# Redesigning a three-helix minibinder against a Caulobacter toxin

The target is a toxin from Caulobacter, and the binder is a minibinder of 84 residues.

Target sequence: MSRLAFRPLARKDLRDIWNYSHDRWGAKRADDYASGLNKLLKRLAAGPSLGEACGHVRDGYRRHPSGSHMIYYRLADRGIEVVRILHQQMDPGSRL

Starting binder sequence: VLDEFLSAAERVAPPDEARILRRLKRAVRRGEGRLSKRVRQSIQYYAFLIRSLGPEDEEDADPETRRRIRRARRLARRVKRELA

Here is the predicted structure of the unmutated complex.
């Protein structure tokens, strides 16, 4: 039994990614890309150690790539809390 | 079906997303059956999110909340077909 929670900014990040993908490639491709993100997020919730510890950015945070994005999350009681989903070219230090 | 979906989605969404869904519902009603590209795209996004809910989202919920989720998902699938 695992939980996948999102901080408000992480929900906005997902929305922005979907919208960008939709504008660029249409609804089908946006759904496909975001489905891949959601599947990975559910895997991380079930096995949070799959991602890499990134305590140098924030103590207790972990990260895992997904396509062109990096998922930043922390452990929660029965799963994870997604903190941000940032493009891999972005500096996490200024955004977390 | 759009109004019905947006109302069902609002009942299962977190507060910040519920506010957005209420604005979308108002926009659908004001548009008299016509949708701007931005409103249409926003509805497609939330239909995608609702379709993404699964058994893990229902496990900690009481029976009424589980029924709301299942209804919202059924409506989201109809919205996907109609806005495709």
């Amino acid at each position: 039994m695992s939980r996948l929670a999102f901080r408000p900014l992480a929900r906005k990040d997902l929305r922005d990614i979907w919208n960008y993908s939709h504008d660029r490639w249409g609804a089908k491709r946006a759904d496909d890309y975001a489905s891949g993100l959601n599947k990975l997020l559910k895997r991380l919730a079930a096995g949070p150690s799959l991602g890499e510890a990134c305590g140098h950015v924030r103590d207790g945070y972990r990260r895992h790539p997904s396509g062109s994005h990096m998922i930043y999350y922390r452990l929660a009681d029965r799963g994870i809390e997604v903190v941000r989903i940032l493009h891999q070219q972005m500096d996490p230090g200024s955004r977390l | 079906v759009l109004d019905e979906f947006l109302s069902a989605a609002e009942r299962v969404a977190p507060p910040d997303e519920a506010r957005i869904l209420r604005r979308l519902k108002r926009a659908v009603r004001r548009g008299e059956g016509r949708l701007s590209k931005r409103v249409r795209q926003s509805i497609q996004y939330y239909a995608f999110l609702i379709r993404s809910l699964g058994p893990e989202d229902e496990e900690d919920a009481d029976p009424e909340t589980r029924r709301r989720i299942r209804r919202a998902r059924r409506l989201a699938r109809r919205v996907k077909r109609e806005l495709a």

No laboratory measurement stands behind what follows: the structures and the effects on binding are all computational predictions.

## Step 1: P14A

The first substitution, P14A, replaces a proline with alanine in the binder loop just ahead of helix 2. On this prediction, P14A would make binding stronger. P14 only grazes the target's R11 in the starting design, and A14 has no lasting contact of its own. The visible gains are elsewhere: L53, on the binder's helix 3, now packs against the target's F6, N38 and K42. Alanine lacks proline's ring and its backbone constraint, so the loop may settle differently, though the contacts do not show how that would reach L53. P14A is carried forward, and the design bearing it becomes the current lead.

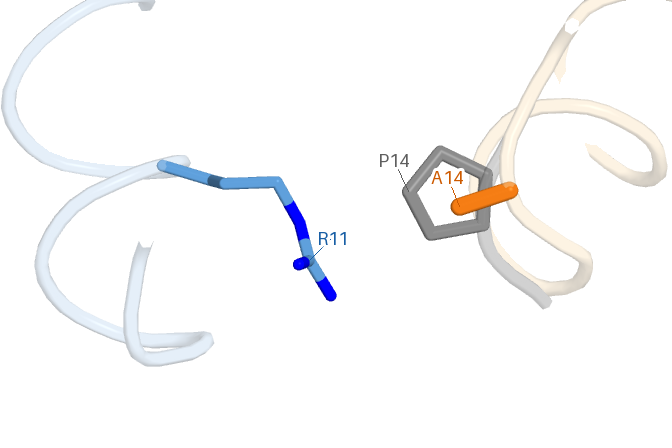
Close-up of P14A, with the old side chain in gray, the new one in orange and the target's R11 in blue. Throughout, dashed lines are the polar contacts of just the one model drawn; a bond that most other predictions lack is treated as absent in the text.

## Step 2: F48R

F48R puts a long, positively charged side chain in place of an aromatic one in the middle of helix 3. It is likely, relative to the current lead, detrimental to binding the target. In the lead, F48 packs against the target's W18, D31, A34 and S35. R48 keeps all of these but W18, and adds a salt bridge to D31 and a side-chain hydrogen bond to that residue's backbone. Meanwhile the binder's R51 loses its own salt bridge with D31, S52 loses its hydrogen bond to N38, and L53 leaves F6. I20 gains contact with R15. A likely reading is that the new charge pairing does not repay the loss of the aromatic ring. F48 stays.

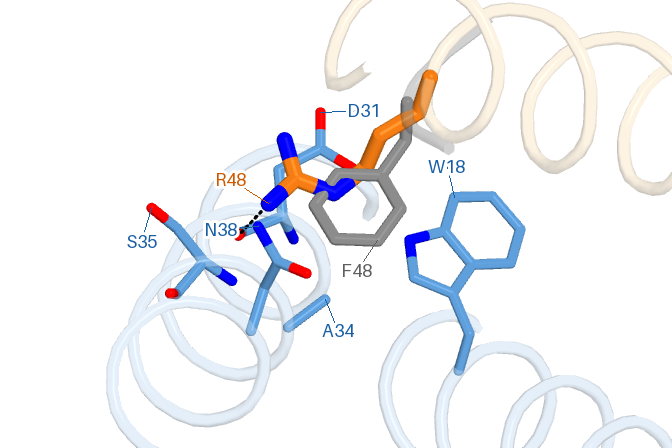
Close-up of F48R beside the target's W18, D31, A34, S35 and N38.

## Step 3: F48Q

The same position now receives glutamine, which is polar but uncharged. F48Q likely makes the binder looser than the current lead. Of the four target residues that F48 touches, Q48 holds on to D31 alone. Nearby, Q44 loses its hydrogen bond to H22, R51 its salt bridge with D31, and L53 its contact with F6. There are gains as well: E17 forms a salt bridge with R15, K80 forms one with D31, and Y45 packs on L14. These do not appear to make up for swapping a large nonpolar ring for a smaller polar group. The lead is unchanged.

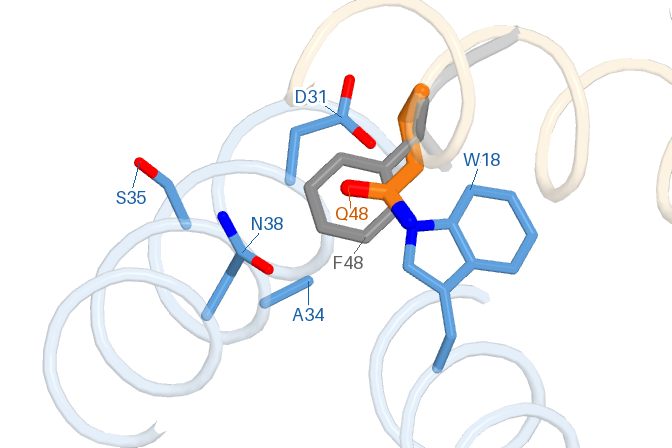
Close-up of F48Q beside the target's W18, D31, A34, S35 and N38.

## Step 4: V1M/I50M

Two substitutions arrive together: V1M at the binder's first residue, in a loop, and I50M on helix 3. If the binder is given V1M/I50M, it will likely bind the target better. Neither position has a lasting contact with the target, before or after. The one recorded change in the interface is a loss, as L53 gives up F6, N38 and K42. The contacts therefore do not explain the predicted gain, and since the two changes were never tried apart, neither can be credited with it. Both are carried forward, and the current lead now holds V1M, P14A and I50M.

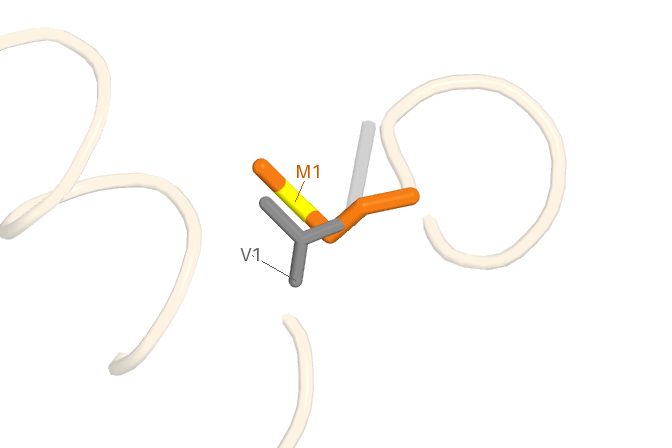
Close-up of V1M, with no target residue near enough to be drawn.

## Step 5: D16A

D16A removes a negative charge from helix 2. On this prediction, D16A would make binding weaker. In the lead, D16 forms a salt bridge with the target's R11, whereas A16 has no lasting contact. The neighboring E17 takes up a salt bridge with R11 instead, so the arginine is not left without a partner. Even so, the loss of one acidic side chain next to a basic target residue probably accounts for the decline. D16 is kept.

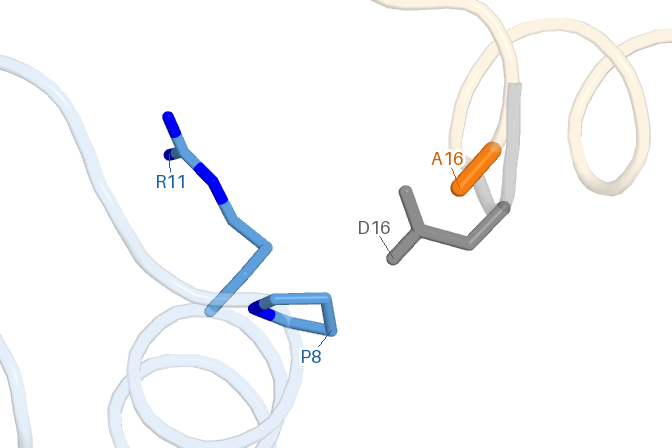
Close-up of D16A beside the target's P8 and R11.

## Step 6: Y45M

On helix 3, Y45M trades an aromatic side chain with a hydroxyl for a flexible, nonpolar one. It is likely to be strongly detrimental to binding the target, relative to the current lead. Y45 packs on the target's L14, R15 and W18, and M45 keeps only R15 and W18. Around it, D16 loses its salt bridge with R11, Q41 its packing on W18, and E56 its packing on K42. E17 gains salt bridges with both R11 and R15, and Y46 begins to pack on R15. Methionine has neither the ring nor the hydroxyl of tyrosine, and that is the likeliest source of the large predicted drop. Y45 remains in the lead.

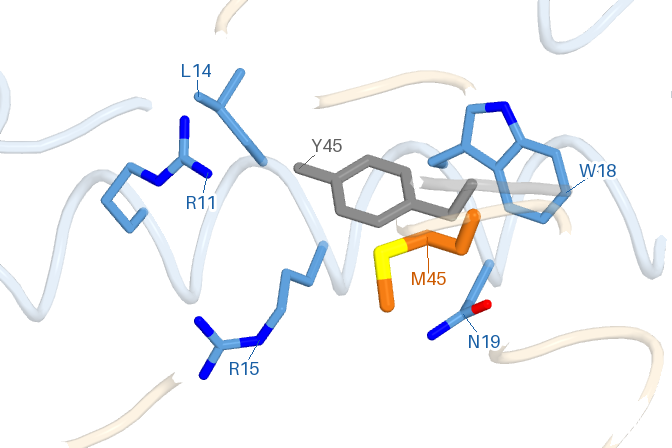
Close-up of Y45M beside the target's R11, L14, R15, W18 and N19.

## Step 7: Y45F

Y45F is a finer change at the same place, since phenylalanine keeps the ring and lacks only the hydroxyl. Y45F likely makes the binder a much looser one than the current lead. F45 still packs on L14, R15 and W18, yet the whole binder shifts in its predicted pose. Q41 loses its packing on W18 and its hydrogen bond to H22, though its backbone now hydrogen-bonds to W18. D16 loses its salt bridge with R11 while E17 gains one, and L53 regains F6. The missing hydroxyl is the only chemical difference, so it presumably matters, but no listed contact shows what it does. The substitution is not carried forward.

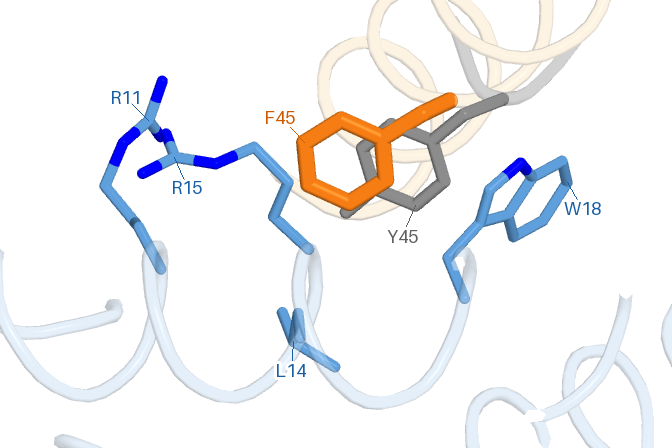
Close-up of Y45F beside the target's R11, L14, R15 and W18.

## Step 8: F48Y

Position 48 is tried again, this time with a second aromatic residue. If the binder is given F48Y, it will likely bind the target no differently. Y48 packs on D31 and A34 and hydrogen-bonds to S35, both to its side chain and to its backbone, while the packing on W18 and S35 seen with F48 is gone. Tyrosine retains an aromatic ring, which may be why this position accepts it when arginine and glutamine both fare worse. With no predicted gain, F48 stays in the lead.

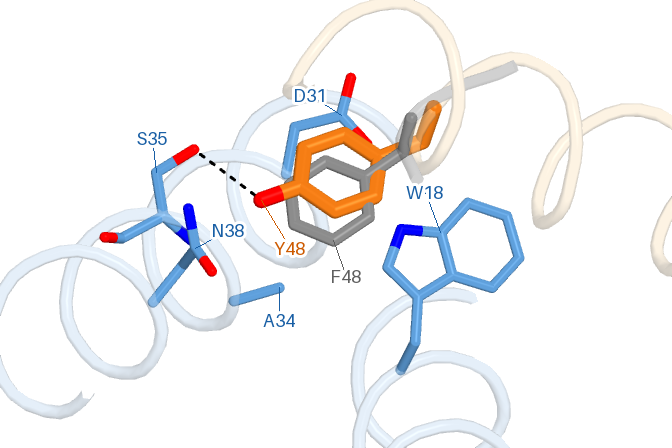
Close-up of F48Y beside the target's W18, D31, A34, S35 and N38.

## Step 9: L49H

L49H exchanges a nonpolar side chain for a polar, aromatic one on helix 3. On this prediction, L49H would make binding stronger. L49 makes only slight contact with the target's L14, and H49 has no lasting contact at all. Elsewhere, Y46 packs on R15 and L53 returns to F6 and N38. Against that, Q44 loses its hydrogen bond to H22, F48 its packing on S35, and E56 its packing on K42. Position 49 touches the target so little that giving up leucine probably costs little, but the mixed contacts do not settle where the gain comes from. The current lead now carries V1M, P14A, L49H and I50M.

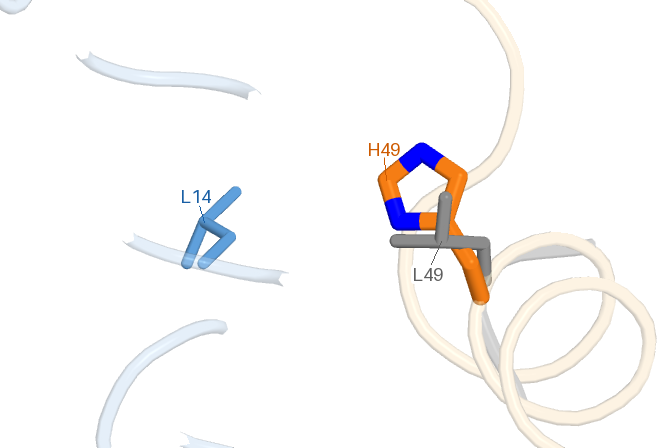
Close-up of L49H beside the target's L14.

## Step 10: D60A

D60A takes a negative charge out of the loop after helix 3. It is likely, relative to the current lead, neutral for binding the target. D60 forms a salt bridge with the target's R78, and A60 forms nothing lasting in its place. Charged groups give up contact with water when they pair, so this salt bridge may bring little net benefit. The lead keeps D60.

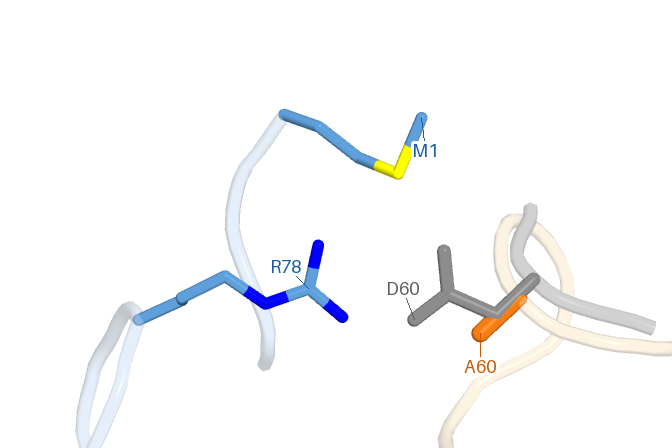
Close-up of D60A beside the target's M1 and R78.

## Step 11: E59K

One residue earlier in the same loop, E59K reverses the charge from negative to positive. E59K likely makes the binder neither tighter nor looser than the current lead. Both E59 and K59 pack on the target's M1, whose side chain is uncharged, which may be why the sign of the charge matters so little. Farther off, S52 loses its hydrogen bond to N38, and L53 loses F6 and N38, with no net predicted cost. E59 stays.

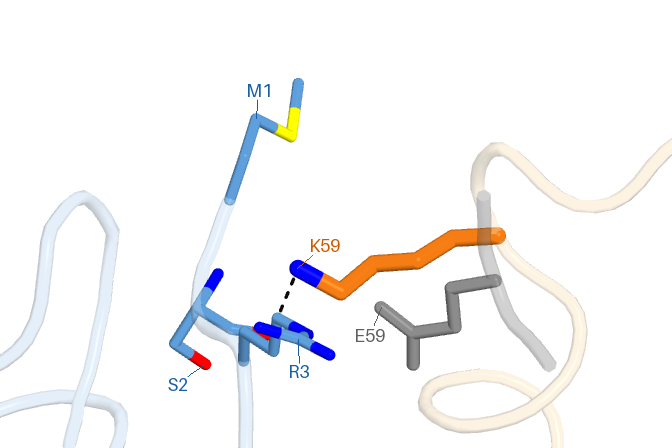
Close-up of E59K beside the target's M1, S2 and R3.

## Step 12: F48E

F48E brings a negative charge to position 48. If the binder is given F48E, it will likely bind the target far worse. In the current lead, F48 packs on W18, D31 and A34. E48 is left with D31 alone, a residue of the same charge, and the predicted pose shifts. A14 loses R11, Y46 loses R15, and R51 loses its salt bridge with D31. The aromatic ring is gone, as with arginine and glutamine, and repulsion between E48 and D31 probably deepens the loss. The lead does not change.

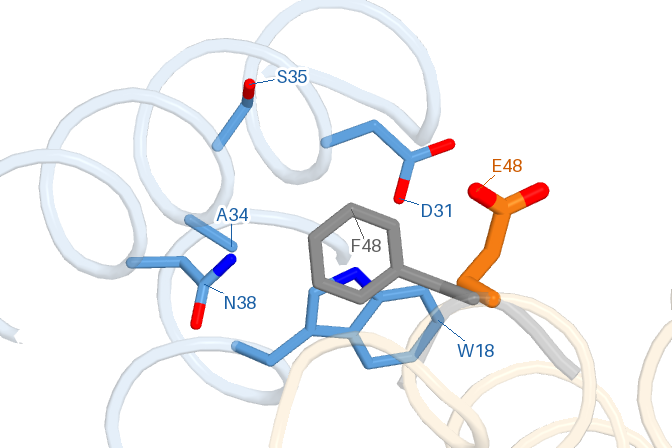
Close-up of F48E beside the target's W18, D31, A34, S35 and N38.

## Step 13: Y45F

Y45F returns, now tested on a lead that also carries L49H. On this prediction, Y45F would make binding weaker. The binder holds its pose this time, and F45 packs on L14, R15 and W18 just as Y45 does. The only listed loss is A14's contact with R11. The substitution is again unfavorable, if less severely than before, which again suggests a role for the hydroxyl that the contacts do not reveal. Y45 is retained.

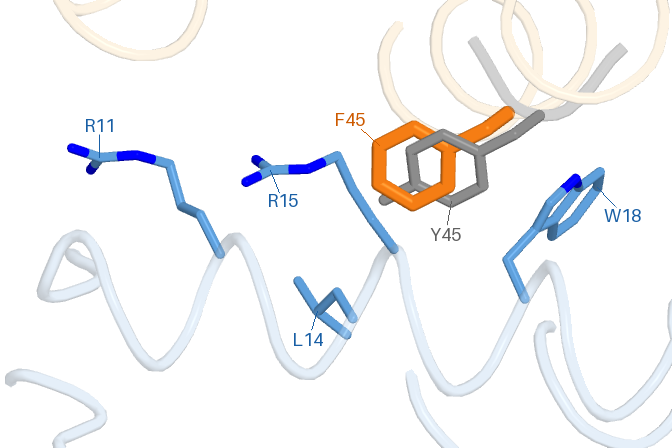
Close-up of Y45F beside the target's R11, L14, R15 and W18.

## Step 14: Y45I

Y45I puts a branched, nonpolar side chain where the tyrosine stands. It is likely, relative to the current lead, severely detrimental to binding the target. The prediction does not settle on a reliable placement for the binder, so there are no new contacts to compare with Y45's packing on L14, R15 and W18. Isoleucine, like methionine, lacks both ring and hydroxyl, which fits the size of the drop. The lead stands.

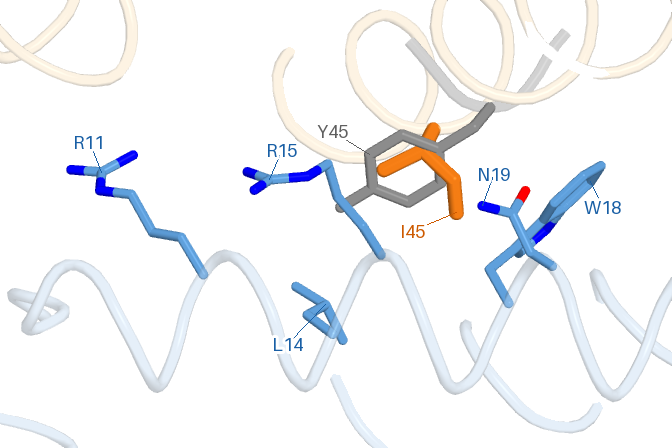
Close-up of Y45I beside the target's R11, L14, R15, W18 and N19.

## Step 15: Y46F/E56V

This pair combines Y46F, which removes a hydroxyl on helix 3, with E56V, which replaces an acidic side chain with a nonpolar one in the loop that follows. Y46F/E56V likely makes the binder far looser than the current lead. In the lead, Y46 packs on R15, while E56 packs on A5 and F6 and forms a salt bridge with R11. With both changes the placement is again unreliable, so the new contacts cannot be read. Losing E56's negative charge near R11 may contribute, but the two substitutions are not separated and the blame cannot be divided. Neither is carried forward.

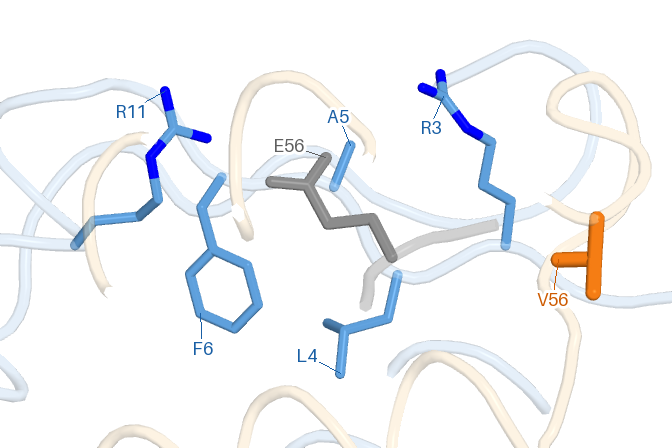
Close-up of E56V, laid onto the earlier design's pose, beside the target's R3, L4, A5, F6 and R11.

## Step 16: R51E

R51E reverses a charge on helix 3. If the binder is given R51E, it will likely bind the target no differently. R51 forms a salt bridge with the target's D31, and E51 has no lasting contact. A negative side chain might be expected to suffer near D31, but no close approach is listed, and the result suggests that the original salt bridge adds little. R51 stays in the lead.

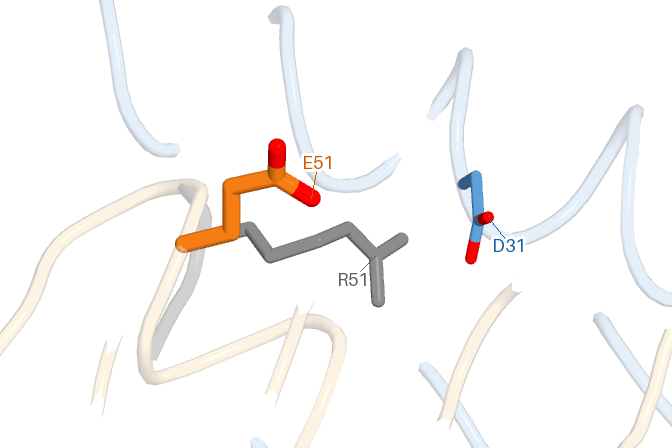
Close-up of R51E beside the target's D31.

## Step 17: Q44R

Q44R lengthens a polar side chain on helix 3 and gives it a positive charge. On this prediction, Q44R would make binding no different. Both Q44 and R44 pack on the target's W18, and R44 adds a hydrogen bond to H22. That extra bond seems to bring no net advantage, perhaps because polar groups also give up water to form it. The lead keeps Q44.

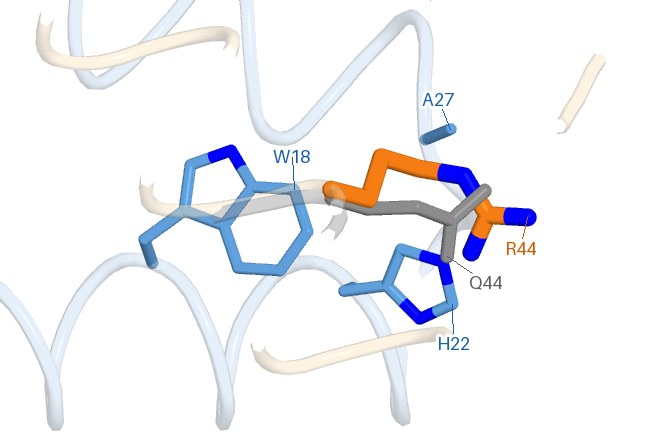
Close-up of Q44R beside the target's W18, H22 and A27.

## The final design

The best design overall is the one reached with L49H. It carries V1M, P14A, L49H and I50M, and it is predicted to bind far better than the starting design, with a confidently placed interface.

Final binder sequence: MLDEFLSAAERVAAPDEARILRRLKRAVRRGEGRLSKRVRQSIQYYAFHMRSLGPEDEEDADPETRRRIRRARRLARRVKRELA

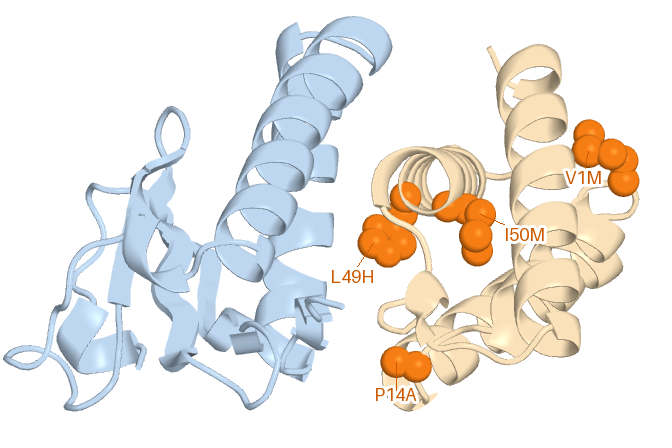
The whole final complex, with the target in pale blue, the binder in pale orange and the side chains that differ from the start as orange spheres.

## What this target wants from a binder

The predictions favor a binder that lays helix 3 across the target's L14, R15, W18, D31 and A34. Position 45 is the most demanding one tested. It favors tyrosine, because methionine, isoleucine and phenylalanine are all predicted to be worse, even when phenylalanine keeps the same contacts. Position 48 favors an aromatic ring: phenylalanine and tyrosine come out about equal, arginine and glutamine lose ground, and glutamate, close to D31, loses the most.

The target's R11 favors acidic partners. D16 is supported by its own substitution, while E56 is supported less surely, because it was changed only together with Y46. Q41, which packs on W18 and H22 and hydrogen-bonds to N19, H22 and D23, looks well matched to this polar patch, as does D57 to R3, but neither was tested.

Not every visible contact earns its place. The salt bridges from D60 to R78 and from R51 to D31 can go at no predicted cost, E59 tolerates a reversed charge, and position 44 accepts either glutamine or arginine. Changes at positions with little or no target contact can still help, as P14A, L49H and the V1M/I50M pair do in these predictions, though the contacts do not fully explain why. The things to avoid are replacing the tyrosine at 45, putting a nonaromatic side chain at 48, above all an acidic one, and removing the acidic group at 16.